Interviewer: What surface does this minibinder cover on its target, a DUF2508 family protein from Paenibacillus?

The target sequence is: MKRLWHGAKKWGQWWNRKERERQEAIELDRLLLVQEIQKAHKEWVTAQLRFEYVMEKEQIDYAVFALEAAEKRFEMLLKQAKGMQITQAEVCAGRSMEGSS

The starting binder sequence is: MSRAEEALEEFKEAIEAGASSFLELRDYIKDIVEALEDEEEAKEILEEIREAVKNLSPIDQLGVLVFFRSKAAIKRLKGKGGYYAALDEDDD

The predicted pose of the binder on its target:
Amino acid sequence: MKRLWHGAKKWGQWWNRKERERQEAIELDRLLLVQEIQKAHKEWVTAQLRFEYVMEKEQIDYAVFALEAAEKRFEMLLKQAKGMQITQAEVCAGRSMEGSS
Amino acid sequence: MSRAEEALEEFKEAIEAGASSFLELRDYIKDIVEALEDEEEAKEILEEIREAVKNLSPIDQLGVLVFFRSKAAIKRLKGKGGYYAALDEDDD
Repeated sequence: MKRLWHGAKKWGQWWNRKERERQEAIELDRLLLVQEIQKAHKEWVTAQLRFEYVMEKEQIDYAVFALEAAEKRFEMLLKQAKGMQITQAEVCAGRSMEGSS
Repeated sequence: MSRAEEALEEFKEAIEAGASSFLELRDYIKDIVEALEDEEEAKEILEEIREAVKNLSPIDQLGVLVFFRSKAAIKRLKGKGGYYAALDEDDD
């Protein structure tokens, strides 16, 4: 009476749903990171345009500091994106390394 | 060939040798910016960098272009700061 395992199919469906939910969360995190990078880039471009025409000594000093800080933030975000890309590249690397140079 | 053009050639050679990430290319970009002489050269070099990185990932292209423009803008601003500092001394 216990030879049929509908529990194994339901467990496999549960596992497949949990794995899909995990992958969807990872993709959401990637999307949010890309949006943060785009936002940081837009803010940096806006700041650069504003400071490009600055001629006053104190404003120039502030502009240099602000651009250096934005550069560091941008670098941090790109490092996070590379970490996420490495994870995606690892998933795809088996196919790429076998078929391309 | 100008010093900036020499640094740009090393940047292009790194890409041809397989450098493909912004982090790998950062120091090459610093060298190009250090060699820049004026804004017109920076504008022309920027366009050559844009062409050189066209085949990199969009995130790496963005990183390279933003980093170059940021360093060039900072260099330009520091030059203006020195110019205004000299004028302030004259106005004493």

Designer: It covers a helical face where the target's Trp44, Leu67, Phe74 and Leu78 lie among charged residues such as Glu71, Glu75 and Lys79. The binder lays its fourth helix along this face, with its second helix beside the target's Glu75 and Leu78. All structures and outcomes here are computed predictions, with no experimental confirmation.

Interviewer: What does the binder change Ala73→Ile do?

Designer: The modelled interface improves, making this the current lead. Both side chains, on the fourth helix, rest against the target's Gln48, and the larger isoleucine plausibly fills the space better. Elsewhere, the second helix gains packing while the fourth loses some.

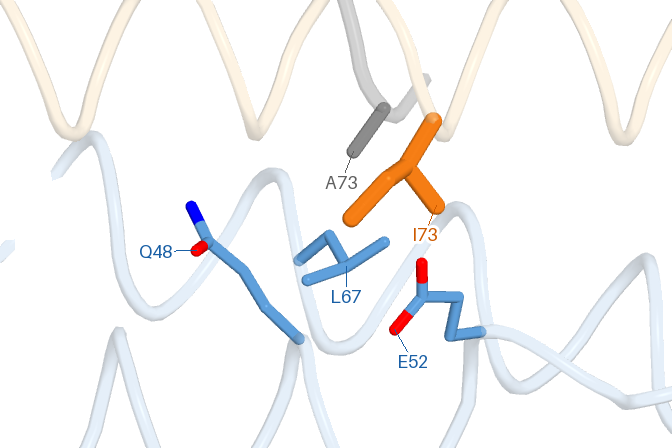
Ala73→Ile is shown with the old side chain gray, the new one orange, and target Gln48, Glu52 and Leu67 blue. Only one of the repeated predictions is pictured each time, with dashes for its possible hydrogen bonds; a bond that most other predictions lack is treated as absent in the text.

Interviewer: How about Phe22→Ile + Ser70→Leu?

Designer: That brings a large predicted loss. In the lead, the binder's Phe22 meets target Phe74, Glu75 and Leu78, while its Ser70 hydrogen-bonds to target Trp44. Leucine cannot make that bond, but the candidate has no reliable placement, and neither change can be blamed alone.

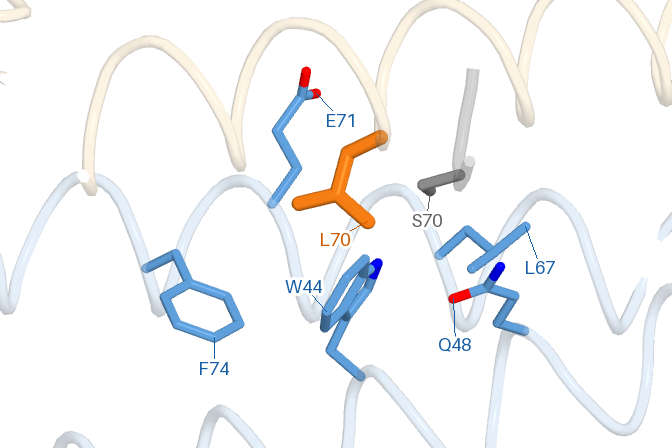
Ser70→Leu is shown with target Trp44, Leu67 and Glu71.

Interviewer: And Leu23→Phe?

Designer: Predicted affinity is higher, and the change is kept. This second-helix position touches the target's Glu75, Leu78 and Lys79 before and after. The broader ring may cover the leucine and the carbon stems of its charged neighbours more fully. The binder's Arg69 also gains a salt bridge to target Glu52.

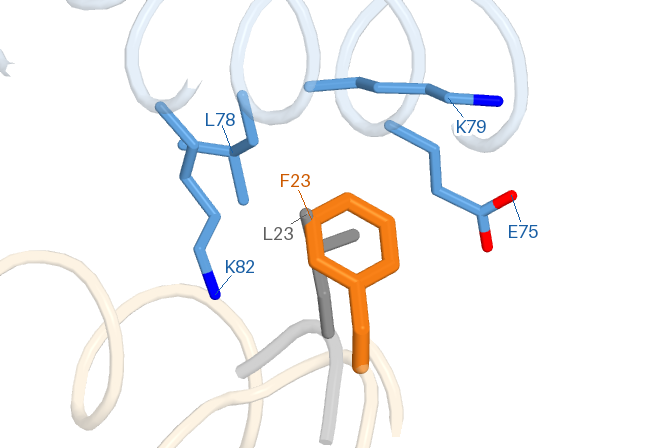
Leu23→Phe appears beside target Glu75, Leu78 and Lys79.

Interviewer: What happens with Leu77→Ala?

Designer: The modelled interface deteriorates sharply. Leu77, late in the binder's fourth helix, sits against the target's Ile60 and Val64. With alanine the binder finds no dependable position, which suggests that this lead relies on that hydrophobic contact.

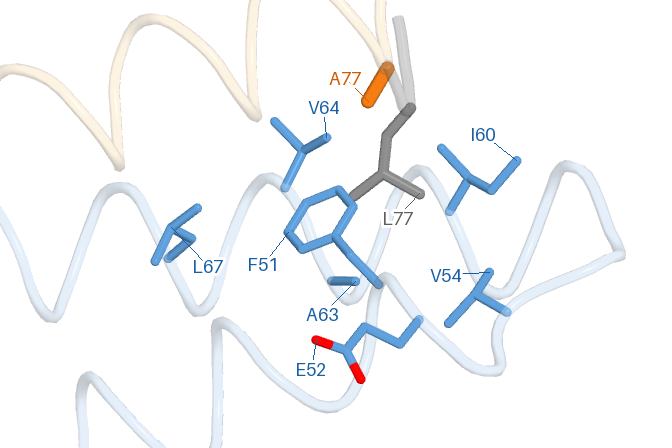
Leu77→Ala is drawn with target Phe51, Ile60 and Val64.

Interviewer: What about Phe67→Lys + Ser70→Tyr?

Designer: Predicted binding is greatly reduced. The binder's Phe67 lies against target Trp44 and Glu71, and its Ser70 hydrogen-bonds to that tryptophan. Losing one ring or crowding in another could be responsible, but the new arrangement is too uncertain to tell.

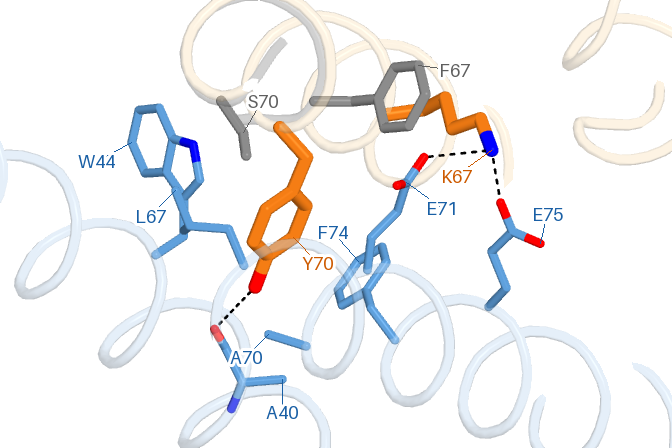
Phe67→Lys + Ser70→Tyr is shown among target Trp44, Leu67, Glu71 and Phe74.

Interviewer: How does Phe23→Glu fare?

Designer: Predicted affinity is far lower. The ring covering the target's Glu75, Leu78 and Lys79 is gone, and no clear binding arrangement emerges. A carboxylate is probably a poor partner for the leucine and may repel the glutamate.

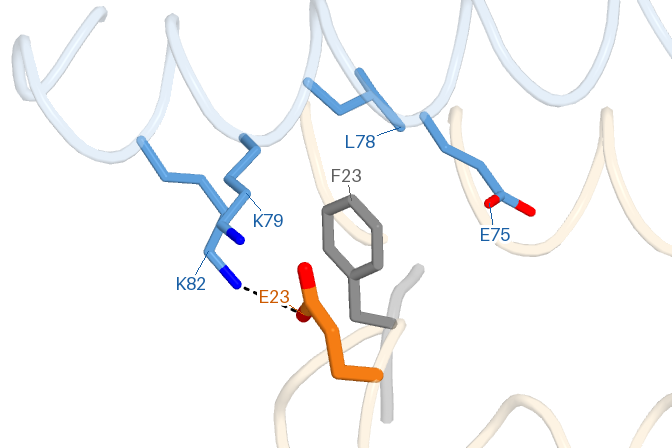
Phe23→Glu appears with target Glu75, Leu78 and Lys79.

Interviewer: And Phe23→Trp?

Designer: It gives a large predicted loss. Tryptophan keeps contact with the target's Lys79 but loses Glu75 and Leu78, and the binder's Phe22 also leaves that glutamate. Aromatic character alone seems insufficient, perhaps because the double ring fits this patch poorly.

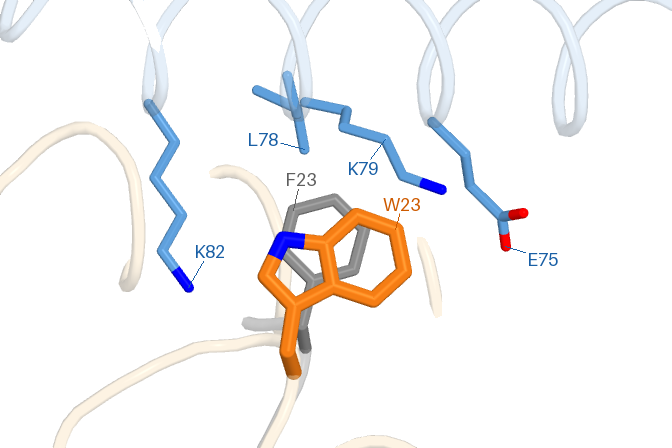
Phe23→Trp is drawn beside target Glu75, Leu78 and Lys79.

Interviewer: What comes of Ile59→Leu + Leu77→Ala?

Designer: Predicted binding is improved, and both changes enter the current lead. Early in the binder's fourth helix, Ile59 touches only the target's Leu78, whereas leucine also reaches Ile37 and Val91. The binder shifts, and its Ala77 meets target Phe51 in place of Ile60 and Val64. Since the alanine alone does badly in the same lead, Leu59 appears to compensate, perhaps by anchoring the helix in a different position.

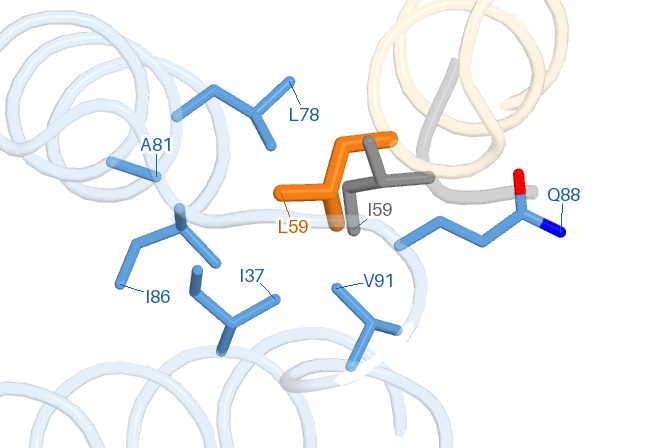
Ile59→Leu is shown with target Ile37, Leu78 and Val91.

Interviewer: What about Phe22→Arg + Phe23→Met?

Designer: The modelled interface deteriorates greatly. Arginine still touches the target's Glu75, but the binder moves, and methionine makes no lasting contact where the ring covered target Leu78 and Lys79. Lost aromatic packing is a likely cause, though the two changes cannot be separated.

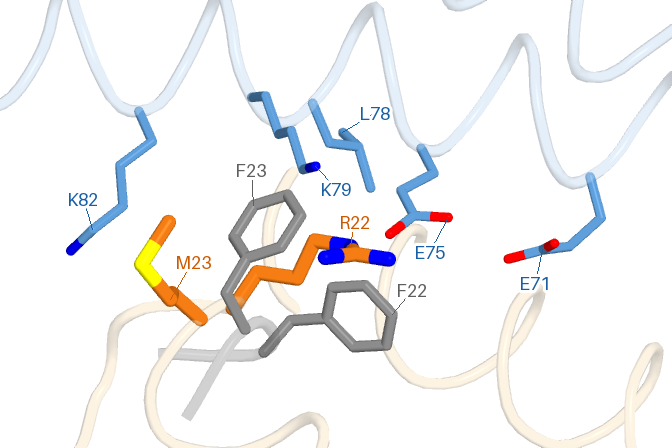
Phe22→Arg + Phe23→Met appears with target Glu75, Leu78 and Lys79.

Interviewer: What does Val66→Lys do?

Designer: Predicted affinity is much lower. Valine, midway along the fourth helix, nestles against the target's Trp44 and Phe74. In a shifted arrangement, lysine keeps the tryptophan and gains a backbone hydrogen bond with target Gln48, but loses the phenylalanine. A charge probably suits this aromatic patch poorly.

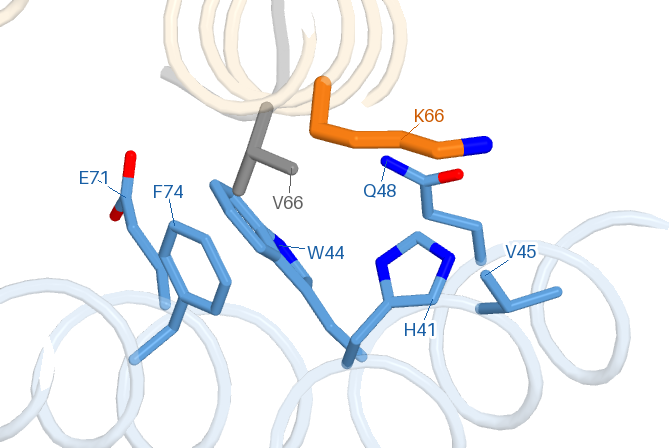
Val66→Lys is drawn among target Trp44, Gln48 and Phe74.

Interviewer: And Phe22→His?

Designer: The result is a large predicted loss. Histidine touches the target's Leu78 instead of Glu75, and the binder's Arg69 loses its hydrogen bond to target Gln48. New salt bridges elsewhere do not compensate. The contacts explain this only partly, though the smaller, more polar ring may pack less well.

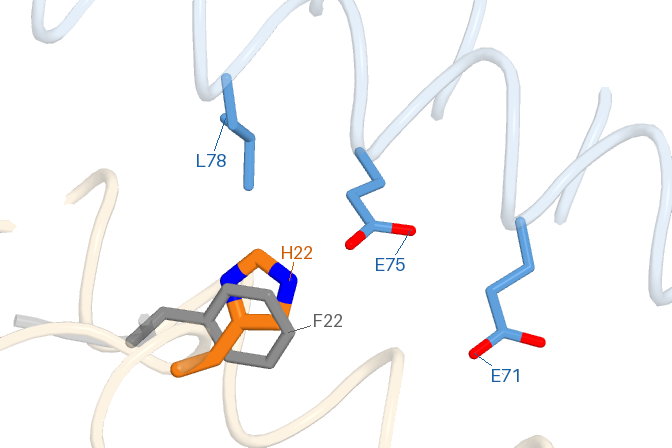
Phe22→His is shown beside target Glu71, Glu75 and Leu78.

Interviewer: How does Val66→Met + Ile74→Lys compare?

Designer: Predicted binding is essentially unchanged, so the current lead stays. The binder shifts, but methionine retains valine's contacts with target Trp44 and Phe74. Lysine gives up isoleucine's packing against target Val64 and Leu67 and adds a salt bridge to Glu68. The changes may each be neutral, or they may cancel.

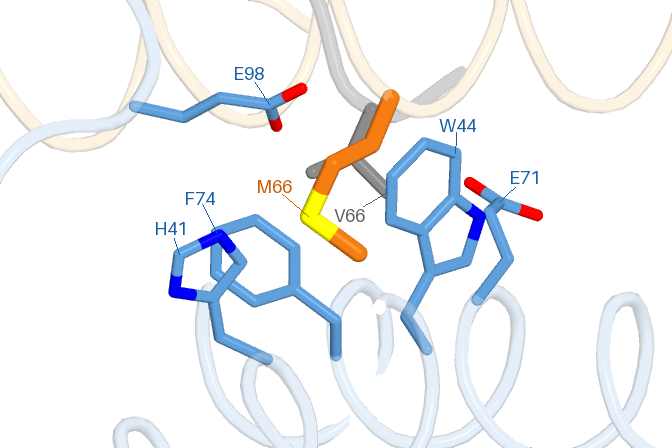
Val66→Met appears with target His41, Trp44 and Phe74.

Interviewer: What happens with Leu59→Asn?

Designer: Predicted binding is sharply reduced. Asparagine keeps the target's Leu78 but loses Ile37 and Val91, and the binder's neighbouring Pro58 leaves target Gln88. A polar amide seems a poor match for this hydrophobic cluster.

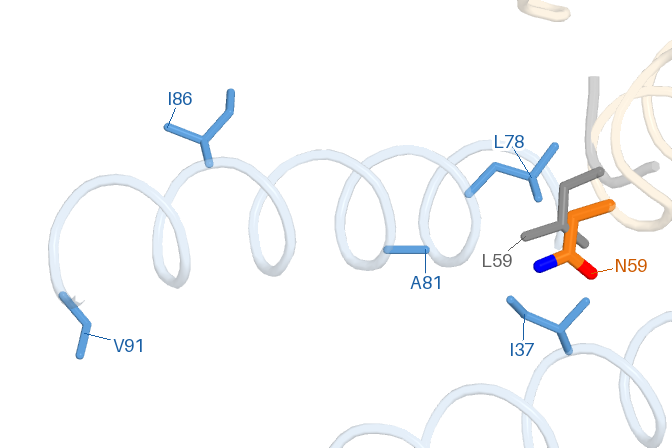
Leu59→Asn is drawn with target Ile37, Leu78 and Val91.

Interviewer: And Arg69→Leu?

Designer: Predicted affinity is lower. Leucine preserves this fourth-helix position's contact with the target's Trp44 but cannot replace arginine's hydrogen bond to Gln48, which probably accounts for the difference.

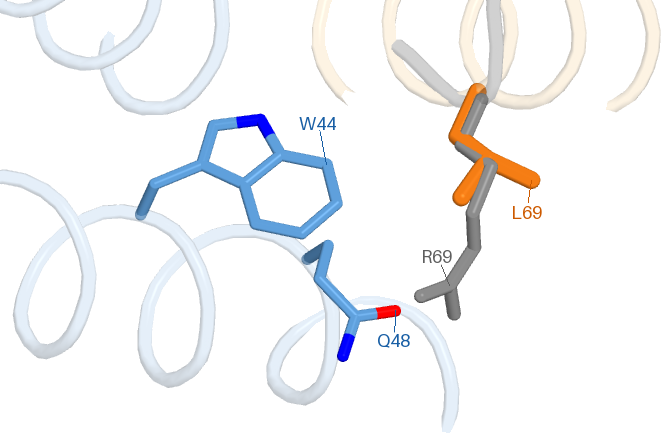
Arg69→Leu is shown beside target Trp44 and Gln48.

Interviewer: What does Phe23→Glu do in the current lead?

Designer: Again there is a large predicted loss. Phenylalanine lies against the target's Leu78 and Lys79, while glutamate only grazes Lys79 and Lys82. Nearby opposite charges apparently cannot substitute for the ring's packing.

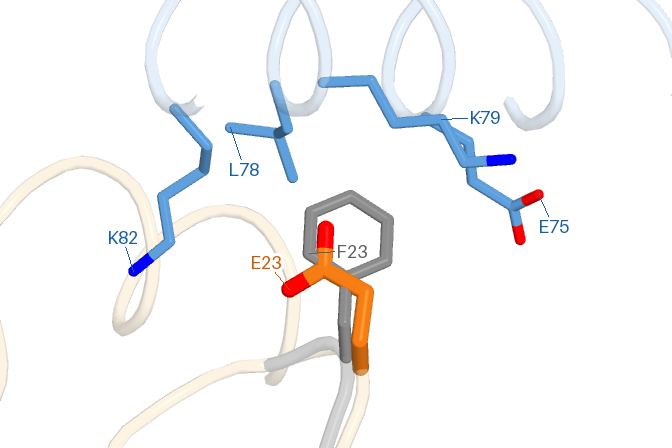
Phe23→Glu appears with target Leu78, Lys79 and Lys82.

Interviewer: How about Ile73→Lys?

Designer: The modelled interface deteriorates severely. In the current lead, the binder's Ile73 rests against target Phe51 and Leu67. The lysine candidate cannot be placed with confidence, plausibly because burying a charge against those nonpolar side chains is costly.

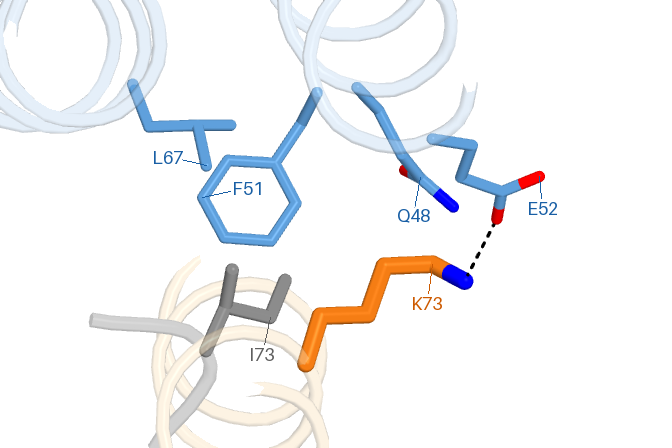
Ile73→Lys is drawn among target Gln48, Phe51 and Leu67.

Interviewer: What does Pro58→Val do?

Designer: It brings a predicted gain and is kept. Proline, near the start of the fourth helix, touches the target's Gln88. Valine holds that contact, adds a backbone hydrogen bond with the glutamine and reaches target Val91. Its branched side chain and the backbone NH that proline lacks may both help. The binder's Leu62 also trades target His41 for Met97.

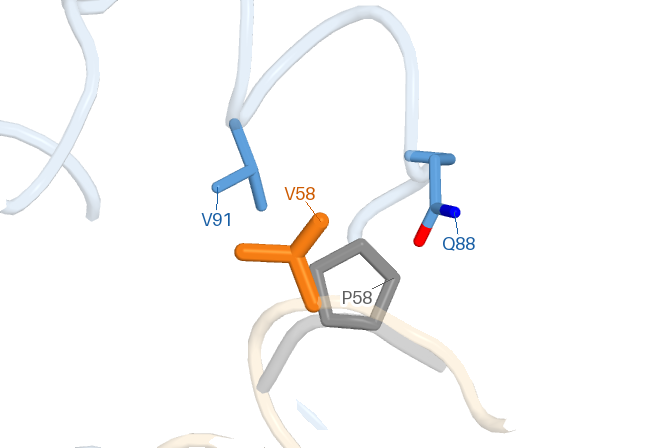
Pro58→Val is shown with target Gln88 and Val91.

Interviewer: Which design comes out best overall?

Designer: The one carrying Leu23→Phe + Pro58→Val + Ile59→Leu + Ala73→Ile + Leu77→Ala. Its predicted binding is greatly improved over the start, and its interface is modelled with confidence.

Its sequence is: MSRAEEALEEFKEAIEAGASSFFELRDYIKDIVEALEDEEEAKEILEEIREAVKNLSVLDQLGVLVFFRSKAIIKRAKGKGGYYAALDEDDD

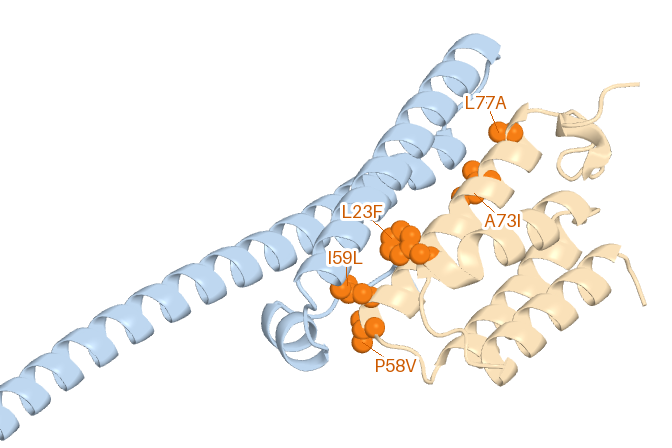
The whole final complex shows the target in pale blue and the binder in pale orange, with side chains that differ from the start as orange spheres.

Interviewer: So what does this target want from a binder?

Designer: The predictions favor a largely hydrophobic stripe along the binder's fourth helix. That means valine at 58 against target Gln88 and Val91, leucine at 59 against target Ile37, Leu78 and Val91, a nonpolar residue at 66 against target Trp44 and Phe74, and isoleucine at 73 against target Phe51 and Leu67. On the second helix, they favor phenylalanines at 22 and 23, covering target Glu75, Leu78 and Lys79.

Polar residues fit where they have partners: the binder's Arg69 hydrogen-bonds to target Gln48, and its Ser70 to target Trp44, although the serine is never changed alone. Alanine at binder position 77 is favored only alongside Leu59. The predictions argue against charge at binder positions 23, 66 and 73, polar replacements at 22 and 59, and a ring as large as tryptophan at 23.